The target, a UPF0033 domain-containing protein from Comamonadaceae: MSGPNHNQRETPANQATPELDARGLGSPLPVLRAHRAMRELLPGEQLRVLTSHPQTVTEFQLLAKHVPGCELLSQEEREGSFVHLLLRRR

The starting binder, an 87-residue minibinder: MSEEVREEVRRFIRSVRRRFRLLMAEARSPGERLEIGWLGKILMISAGSSLAERLRKRGLISKEEAERLKRDLKKVVLKIAEEIMKQ

Backbone model:
Amino acid sequence: MSGPNHNQRETPANQATPELDARGLGSPLPVLRAHRAMRELLPGEQLRVLTSHPQTVTEFQLLAKHVPGCELLSQEEREGSFVHLLLRRR
Amino acid sequence: MSEEVREEVRRFIRSVRRRFRLLMAEARSPGERLEIGWLGKILMISAGSSLAERLRKRGLISKEEAERLKRDLKKVVLKIAEEIMKQ
């Protein structure tokens, strides 16, 4: 009789998510570097990109809109920085 | 259009030239040069539209003037891109 909780979320597939630190880079370098990094991923892989400027929110939306196979999964603001999560779909 | 608006537009145009030169200097191959040039045009056109909207929200230009400025800045971005990408 006891139902301990669970817990546990399994995230082993996320342990190797590459991260690109583009904080401090001026437009349009963060998007260029992200685009280049996405081309080196396999389909299904993700890339987390860190940026400093609010202009990058729109720029990463444009990247995902216009680059085939690139999907923007989420954007977050954390303490003056922005975090963009991209997925390579093909 | 006021002198303040003209100065902000001139500053934007100088920035577009500088940023396209940076993009082209970063390219690692002829194929990448074309691809990042295409992406750069998209980004700079959006930045020009954002400038026009900020000027309108500040009351410096009307809605009609902002729409005209967006179209004009798009043409300027495309011309600058063509000039720089030929090199």
């Amino acid at each position: 009789m006891s139902g301990p909780n669970h817990n546990q979320r399994e995230t082993p597939a996320n342990q190797a998510t590459p991260e690109l630190d583009a904080r401090g880079l001026g437009s349009p370098l963060p998007v260029l570097r992200a685009h280049r990094a996405m081309r080196e991923l396999l389909p299904g892989e993700q890339l987390r990109v860190l940026t400093s400027h609010p202009q990058t929110v729109t720029e990463f939306q444009l990247l995902a809109k216009h680059v085939p196979g690139c999907e923007l999964l989420s954007q977050e603001e954390r303490e003056g920085s922005f975090v963009h999560l991209l997925l390579r779909r093909r | 259009m006021s002198e303040e608006v003209r100065e902000e537009v001139r500053r934007f145009i100088r920035s577009v030239r500088r940023r396209f030169r940076l993009l082209m200097a970063e390219a690692r191959s002829p194929g990448e040069r074309l691809e990042i040039g295409w992406l750069g045009k998209i980004l700079m056109i959006s930045a020009g539209s954002s400038l026009a909207e900020r000027l309108r929200k500040r009351g410096l230009i009307s809605k009609e003037e902002a729409e005209r400025l967006k179209r004009d800045l798009k043409k300027v971005v495309l011309k600058i891109a063509e000039e720089i990408m030929k090199q």

The target's site combines helical nonpolar residues (L29, V31, L32, L62, L63), helical polar and charged ones (R33, H35, R36, R39, Q55, T58, E59, H66), and loop residues S27, P28 and V67. The binder meets it with helices 1 and 2 and their connecting loop.

However plausible, the structures and binding effects here are computed, not measured. Each mutant is made from and compared with the template, the best binder so far. Mutations are always in the binder.

## Mutant 1

Problem: Does the L23F, E32Q, W38T mutant gain or lose predicted affinity?

Solution: It loses a great deal. F23, in helix 1, still meets target P28 and L32. In helix 2, Q32 trades a salt bridge with target R36 for a hydrogen bond to target R39, while T38 gives up the tryptophan's contacts with target H66 and V67. Either loss could matter.

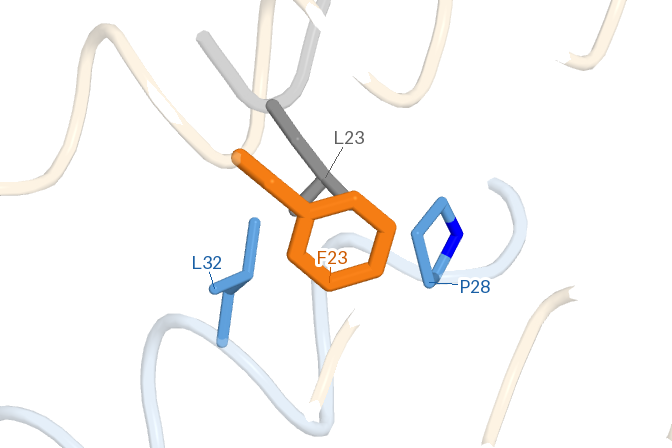
L23F beside target P28 and L32, with the old side chain gray, the new one orange and target residues blue. Dashes in these pictures mark polar contacts in a single prediction; the text counts only contacts that most of the models share.

## Mutant 2

Problem: Rate L23Y, E32K, L39M as positive, negative or null for predicted affinity.

Solution: Strongly negative, most likely. The mutant cannot be placed reliably, so its contacts are unknown. K32 reverses a charge that paired with target R36, which may be costly. M39 also replaces a helix 2 leucine nestled against target V31, H35 and L63.

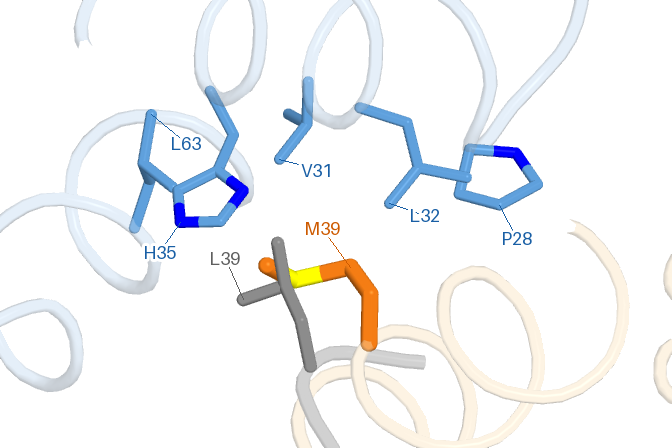
L39M among target P28, V31, L32, H35 and L63.

## Mutant 3

Problem: Is S46N bad news for predicted binding?

Solution: No, neither good nor bad. The helix 2 serine only grazes target T58 and L62. Asparagine reaches L62 properly, but a polar amide probably gains little against leucine. The template stays.

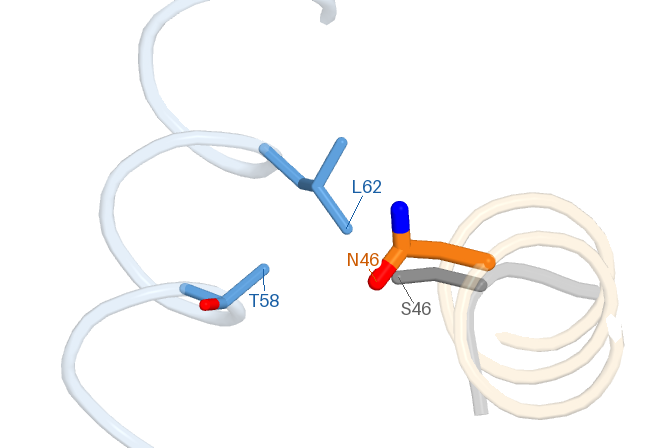
S46N near target T58 and L62.

## Mutant 4

Problem: What does L43H do to the modelled strength of the complex?

Solution: It weakens it greatly. The helix 2 leucine lies against target V31, E59 and L62. Histidine hydrogen-bonds to the E59 backbone but loses L62, and binder L39 loses target V31. One hydrogen bond apparently cannot pay for a polar ring in this largely greasy patch.

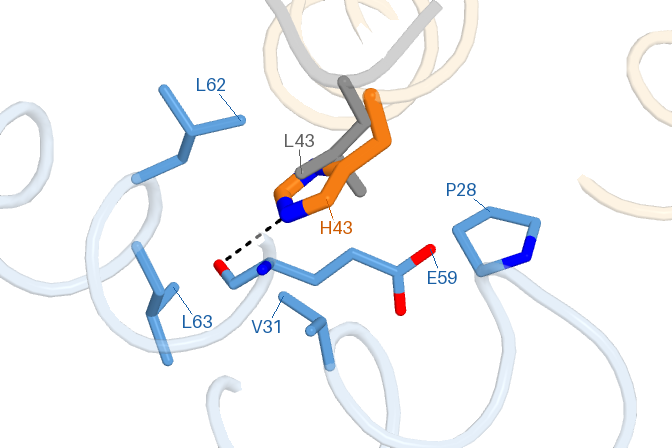
L43H among target P28, V31, E59, L62 and L63.

## Mutant 5

Problem: Say we engineer in L23Q, E35L and I42L. Gain, loss or no real change in predicted binding?

Solution: A large loss. Q23 keeps target P28 but loses target L32. In helix 2, L42 preserves contact with target L62 and H66, but L35 forfeits a hydrogen bond to target H35 and a salt bridge with target R39. Binder L39 also loses target H35 and L63. The blame cannot be divided.

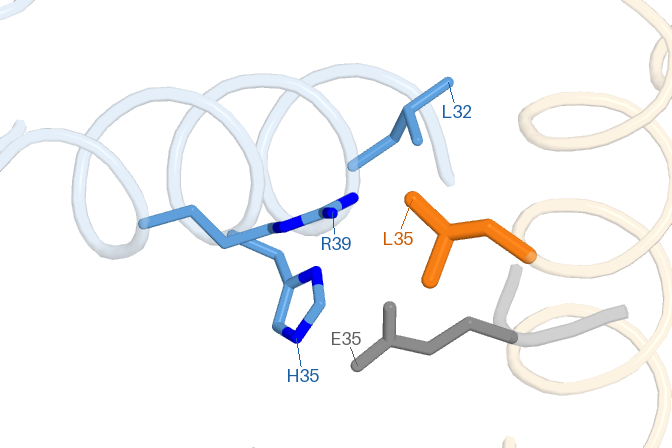
E35L near target L32, H35 and R39.

## Mutant 6

Problem: Imagine a binder differing from the template only by L23A. How does its predicted affinity compare?

Solution: It is higher. Alanine only brushes target P28 and L32, where leucine made full contact, but binder L39 now reaches target L32. Removing bulk may let helix 2 settle more snugly. L23A joins the template.

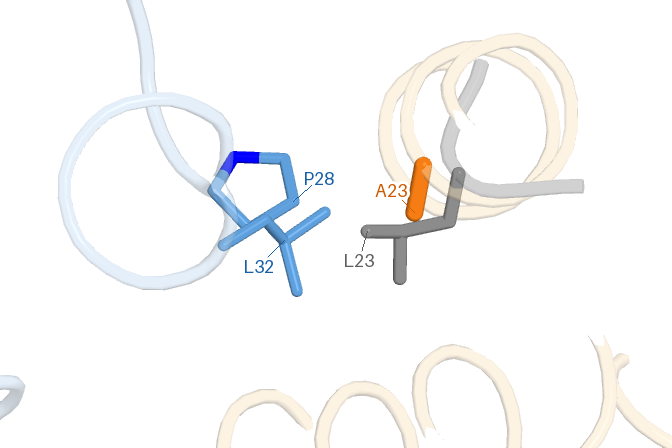
L23A beside target P28 and L32.

## Mutant 7

Problem: Does the R28F, L43I, S46G mutant gain or lose predicted affinity?

Solution: It loses heavily. In the loop, F28 removes a positive charge near target R36 but also most of the contact with it. I43 keeps the leucine's partners and adds target P28, while G46 skims target L62. These contacts hardly explain the drop, though glycine may destabilize helix 2.

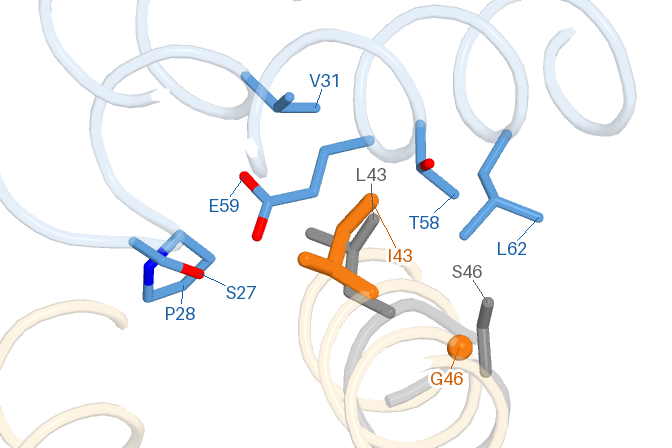
L43I and S46G near target P28, V31, T58, E59 and L62.

## Mutant 8

Problem: Rate R19T, L39I, L43E as positive, negative or null for predicted affinity.

Solution: Very negative, most likely. T19, in helix 1, swaps target S27 for P28. I39 loses target V31 and L63. E43 also loses V31 and brings a negative charge close to target E59. Repulsion and poorer nonpolar packing are both plausible causes.

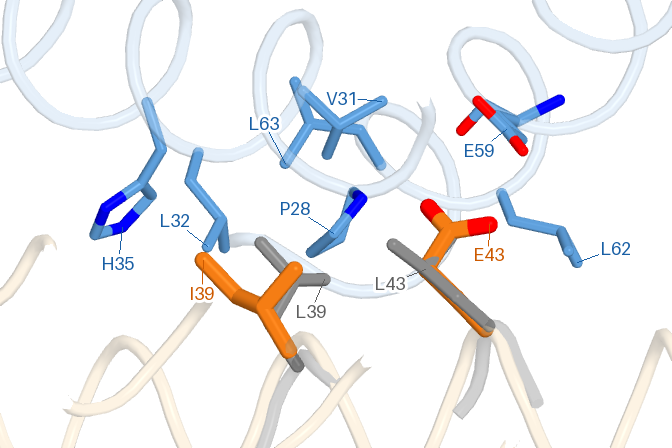
L43E and L39I near target V31, L32, H35, E59, L62 and L63.

## Mutant 9

Problem: Are E26Q, R28N and I42A together bad news for predicted binding?

Solution: Yes, very bad news. The binder shifts position. Q26, in helix 1, loses the salt bridge with target R33 and hydrogen-bonds to the backbone of target G24 and G26. N28 scarcely reaches R33, A42 loses target H66, and binder E35 parts from target R39. The lost salt bridges may have held the binder in register.

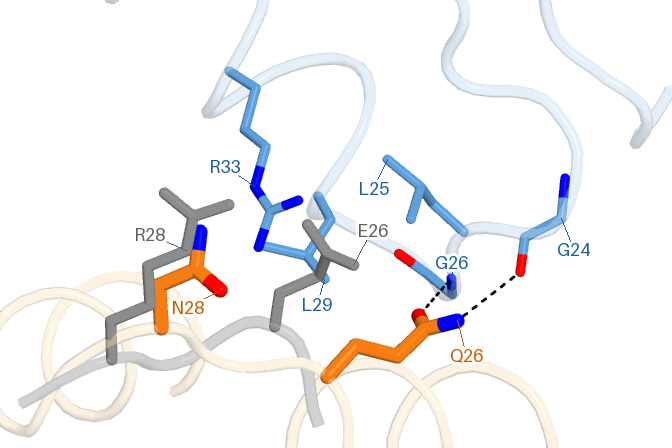
E26Q and R28N near target G24, L25, G26, L29 and R33, with the old binder laid onto the new pose.

## Mutant 10

Problem: What does L43V do to the modelled strength of the complex?

Solution: Nothing notable. Valine keeps target V31 and E59 and trades L62 for P28, while binder M44 reaches target S27 and P28. Histidine also lost L62, so staying nonpolar seems to matter more than that contact. The template keeps L43.

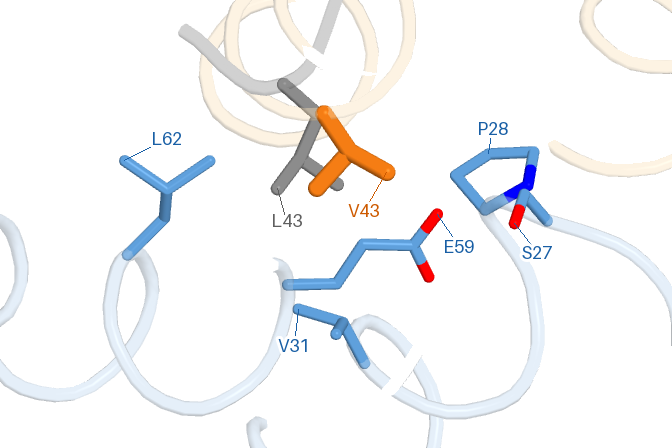
L43V near target S27, P28, V31, E59 and L62.

## Mutant 11

Problem: Say we introduce S50T. Gain, loss or no real change in predicted binding?

Solution: No real change. Neither residue at this helix 2 position holds a contact with the target, so the extra methyl presumably has nothing to act on. S50 stays.

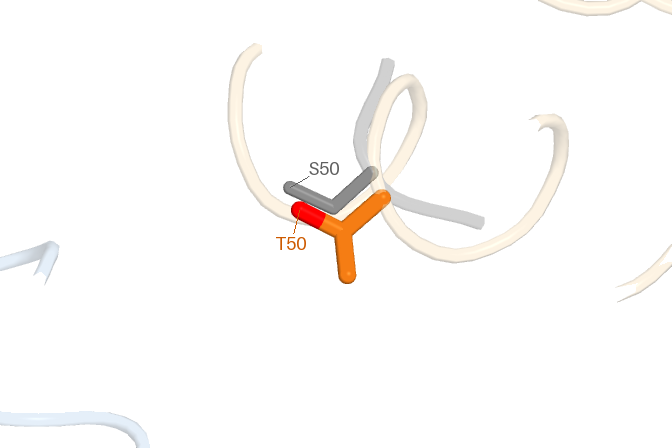
S50T, with no target residue close enough to draw.

## Mutant 12

Problem: Imagine S46N again, now alongside A23. How does predicted affinity compare with the template's?

Solution: It is roughly unchanged. Asparagine again firms up the contact with target L62 to no evident benefit, and is not kept.

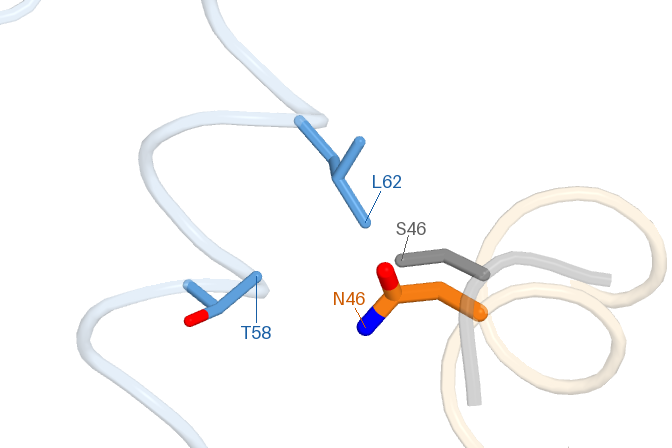
S46N beside target T58 and L62.

## Mutant 13

Problem: Does the A23S, E26A, S46L mutant gain or lose predicted affinity?

Solution: It loses greatly, and no trustworthy placement emerges. A26 cannot form the salt bridge with target R33 and offers less surface to target L29 and L32. That is a likely cost, but polar S23 or bulkier L46 could contribute.

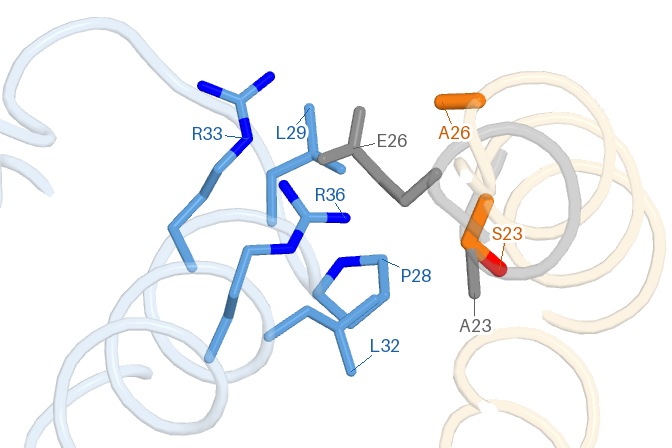
E26A and A23S near target P28, L29, L32, R33 and R36, with the mutant laid onto the earlier design's pose.

## Mutant 14

Problem: Rate L51F as positive, negative or null for predicted affinity.

Solution: Null, most likely. This helix 2 position makes no lasting target contact with either side chain. The template keeps leucine.

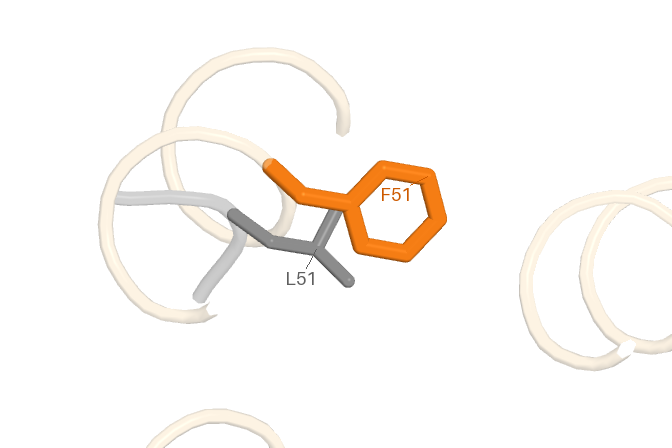
L51F, with no target residue within drawing range.

## Mutant 15

Problem: Are R19K, L22A and G40S together bad news for predicted binding?

Solution: No, they are good news. In helix 1, K19 keeps target S27 and adds P28, while A22 withdraws to a light touch on target L29. In helix 2, S40 just reaches target P28 and L32, which glycine did not. A closer fit or a steadier helix may help, but no single mutation can be credited. All three join the template.

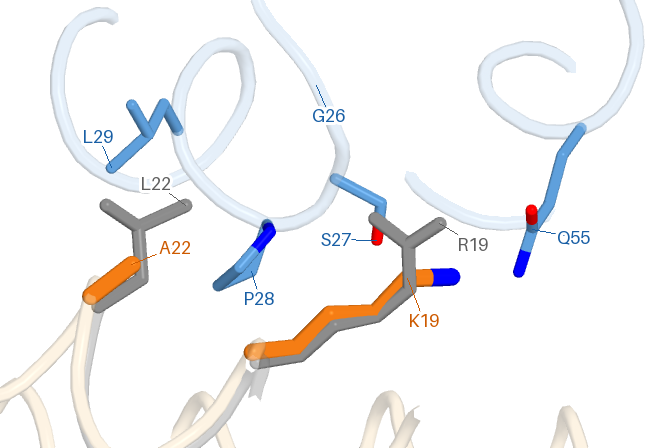
R19K and L22A near target G26, S27, P28, L29 and Q55.

## Mutant 16

Problem: What do A22L, A23M and L34E do to the modelled strength of the complex?

Solution: They weaken it sharply. The restored L22 fails to regain target L29, and position 34 in helix 2 stays clear of the target. M23 presses against target P28 and L32, much as leucine did. Renewed crowding would fit the L23A result, though E34 might instead disturb the binder's own fold.

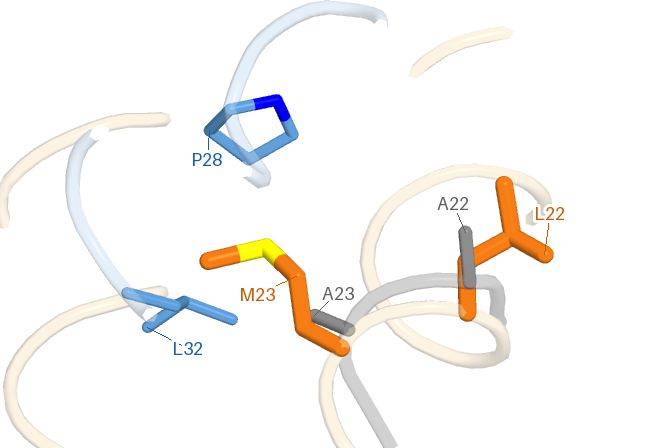
A23M and A22L near target P28 and L32.

## What this target wants

The best design is mutant 15, carrying R19K, L22A, L23A and G40S: MSEEVREEVRRFIRSVRRKFRAAMAEARSPGERLEIGWLSKILMISAGSSLAERLRKRGLISKEEAERLKRDLKKVVLKIAEEIMKQ

Its interface is modelled with confidence, and its predicted binding is far better than the starting binder's.

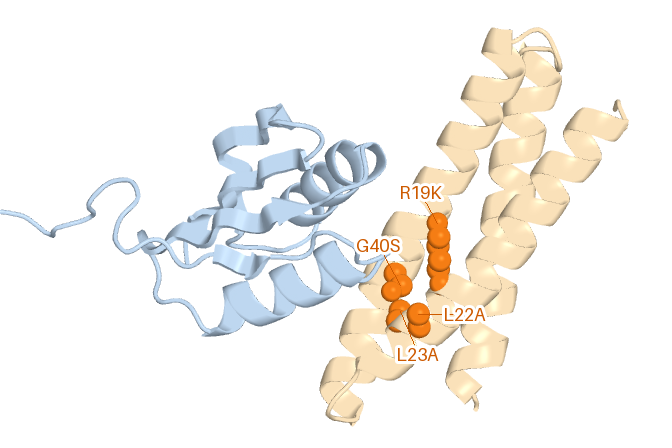
The final complex, with the target pale blue, the binder pale orange and the side chains that differ from the start as orange spheres.

The predictions favor a nonpolar face on helix 2. Binder I36 and L39 cover target L32, with L39 also reaching V31, H35 and L63. Binder W38 and I42 meet target H66, and L43 meets target V31 and L62. Leucine or valine suits position 43, whereas histidine is costly even alone.

Around that face, they favor glutamates at binder positions 26, 32 and 35, paired with target R33, R36 and R39 respectively. Every mutant replacing one fares much worse, though always with other mutations present.

Near target P28 and L32, they favor alanine over leucine at binder position 23, with K19, A22 and S40 supported as a group. The mutations tested singly at 46, 50 and 51 offer nothing. On this evidence, avoid bulk at 23, polar or charged side chains at 43, and loss of the acids facing the target's arginines.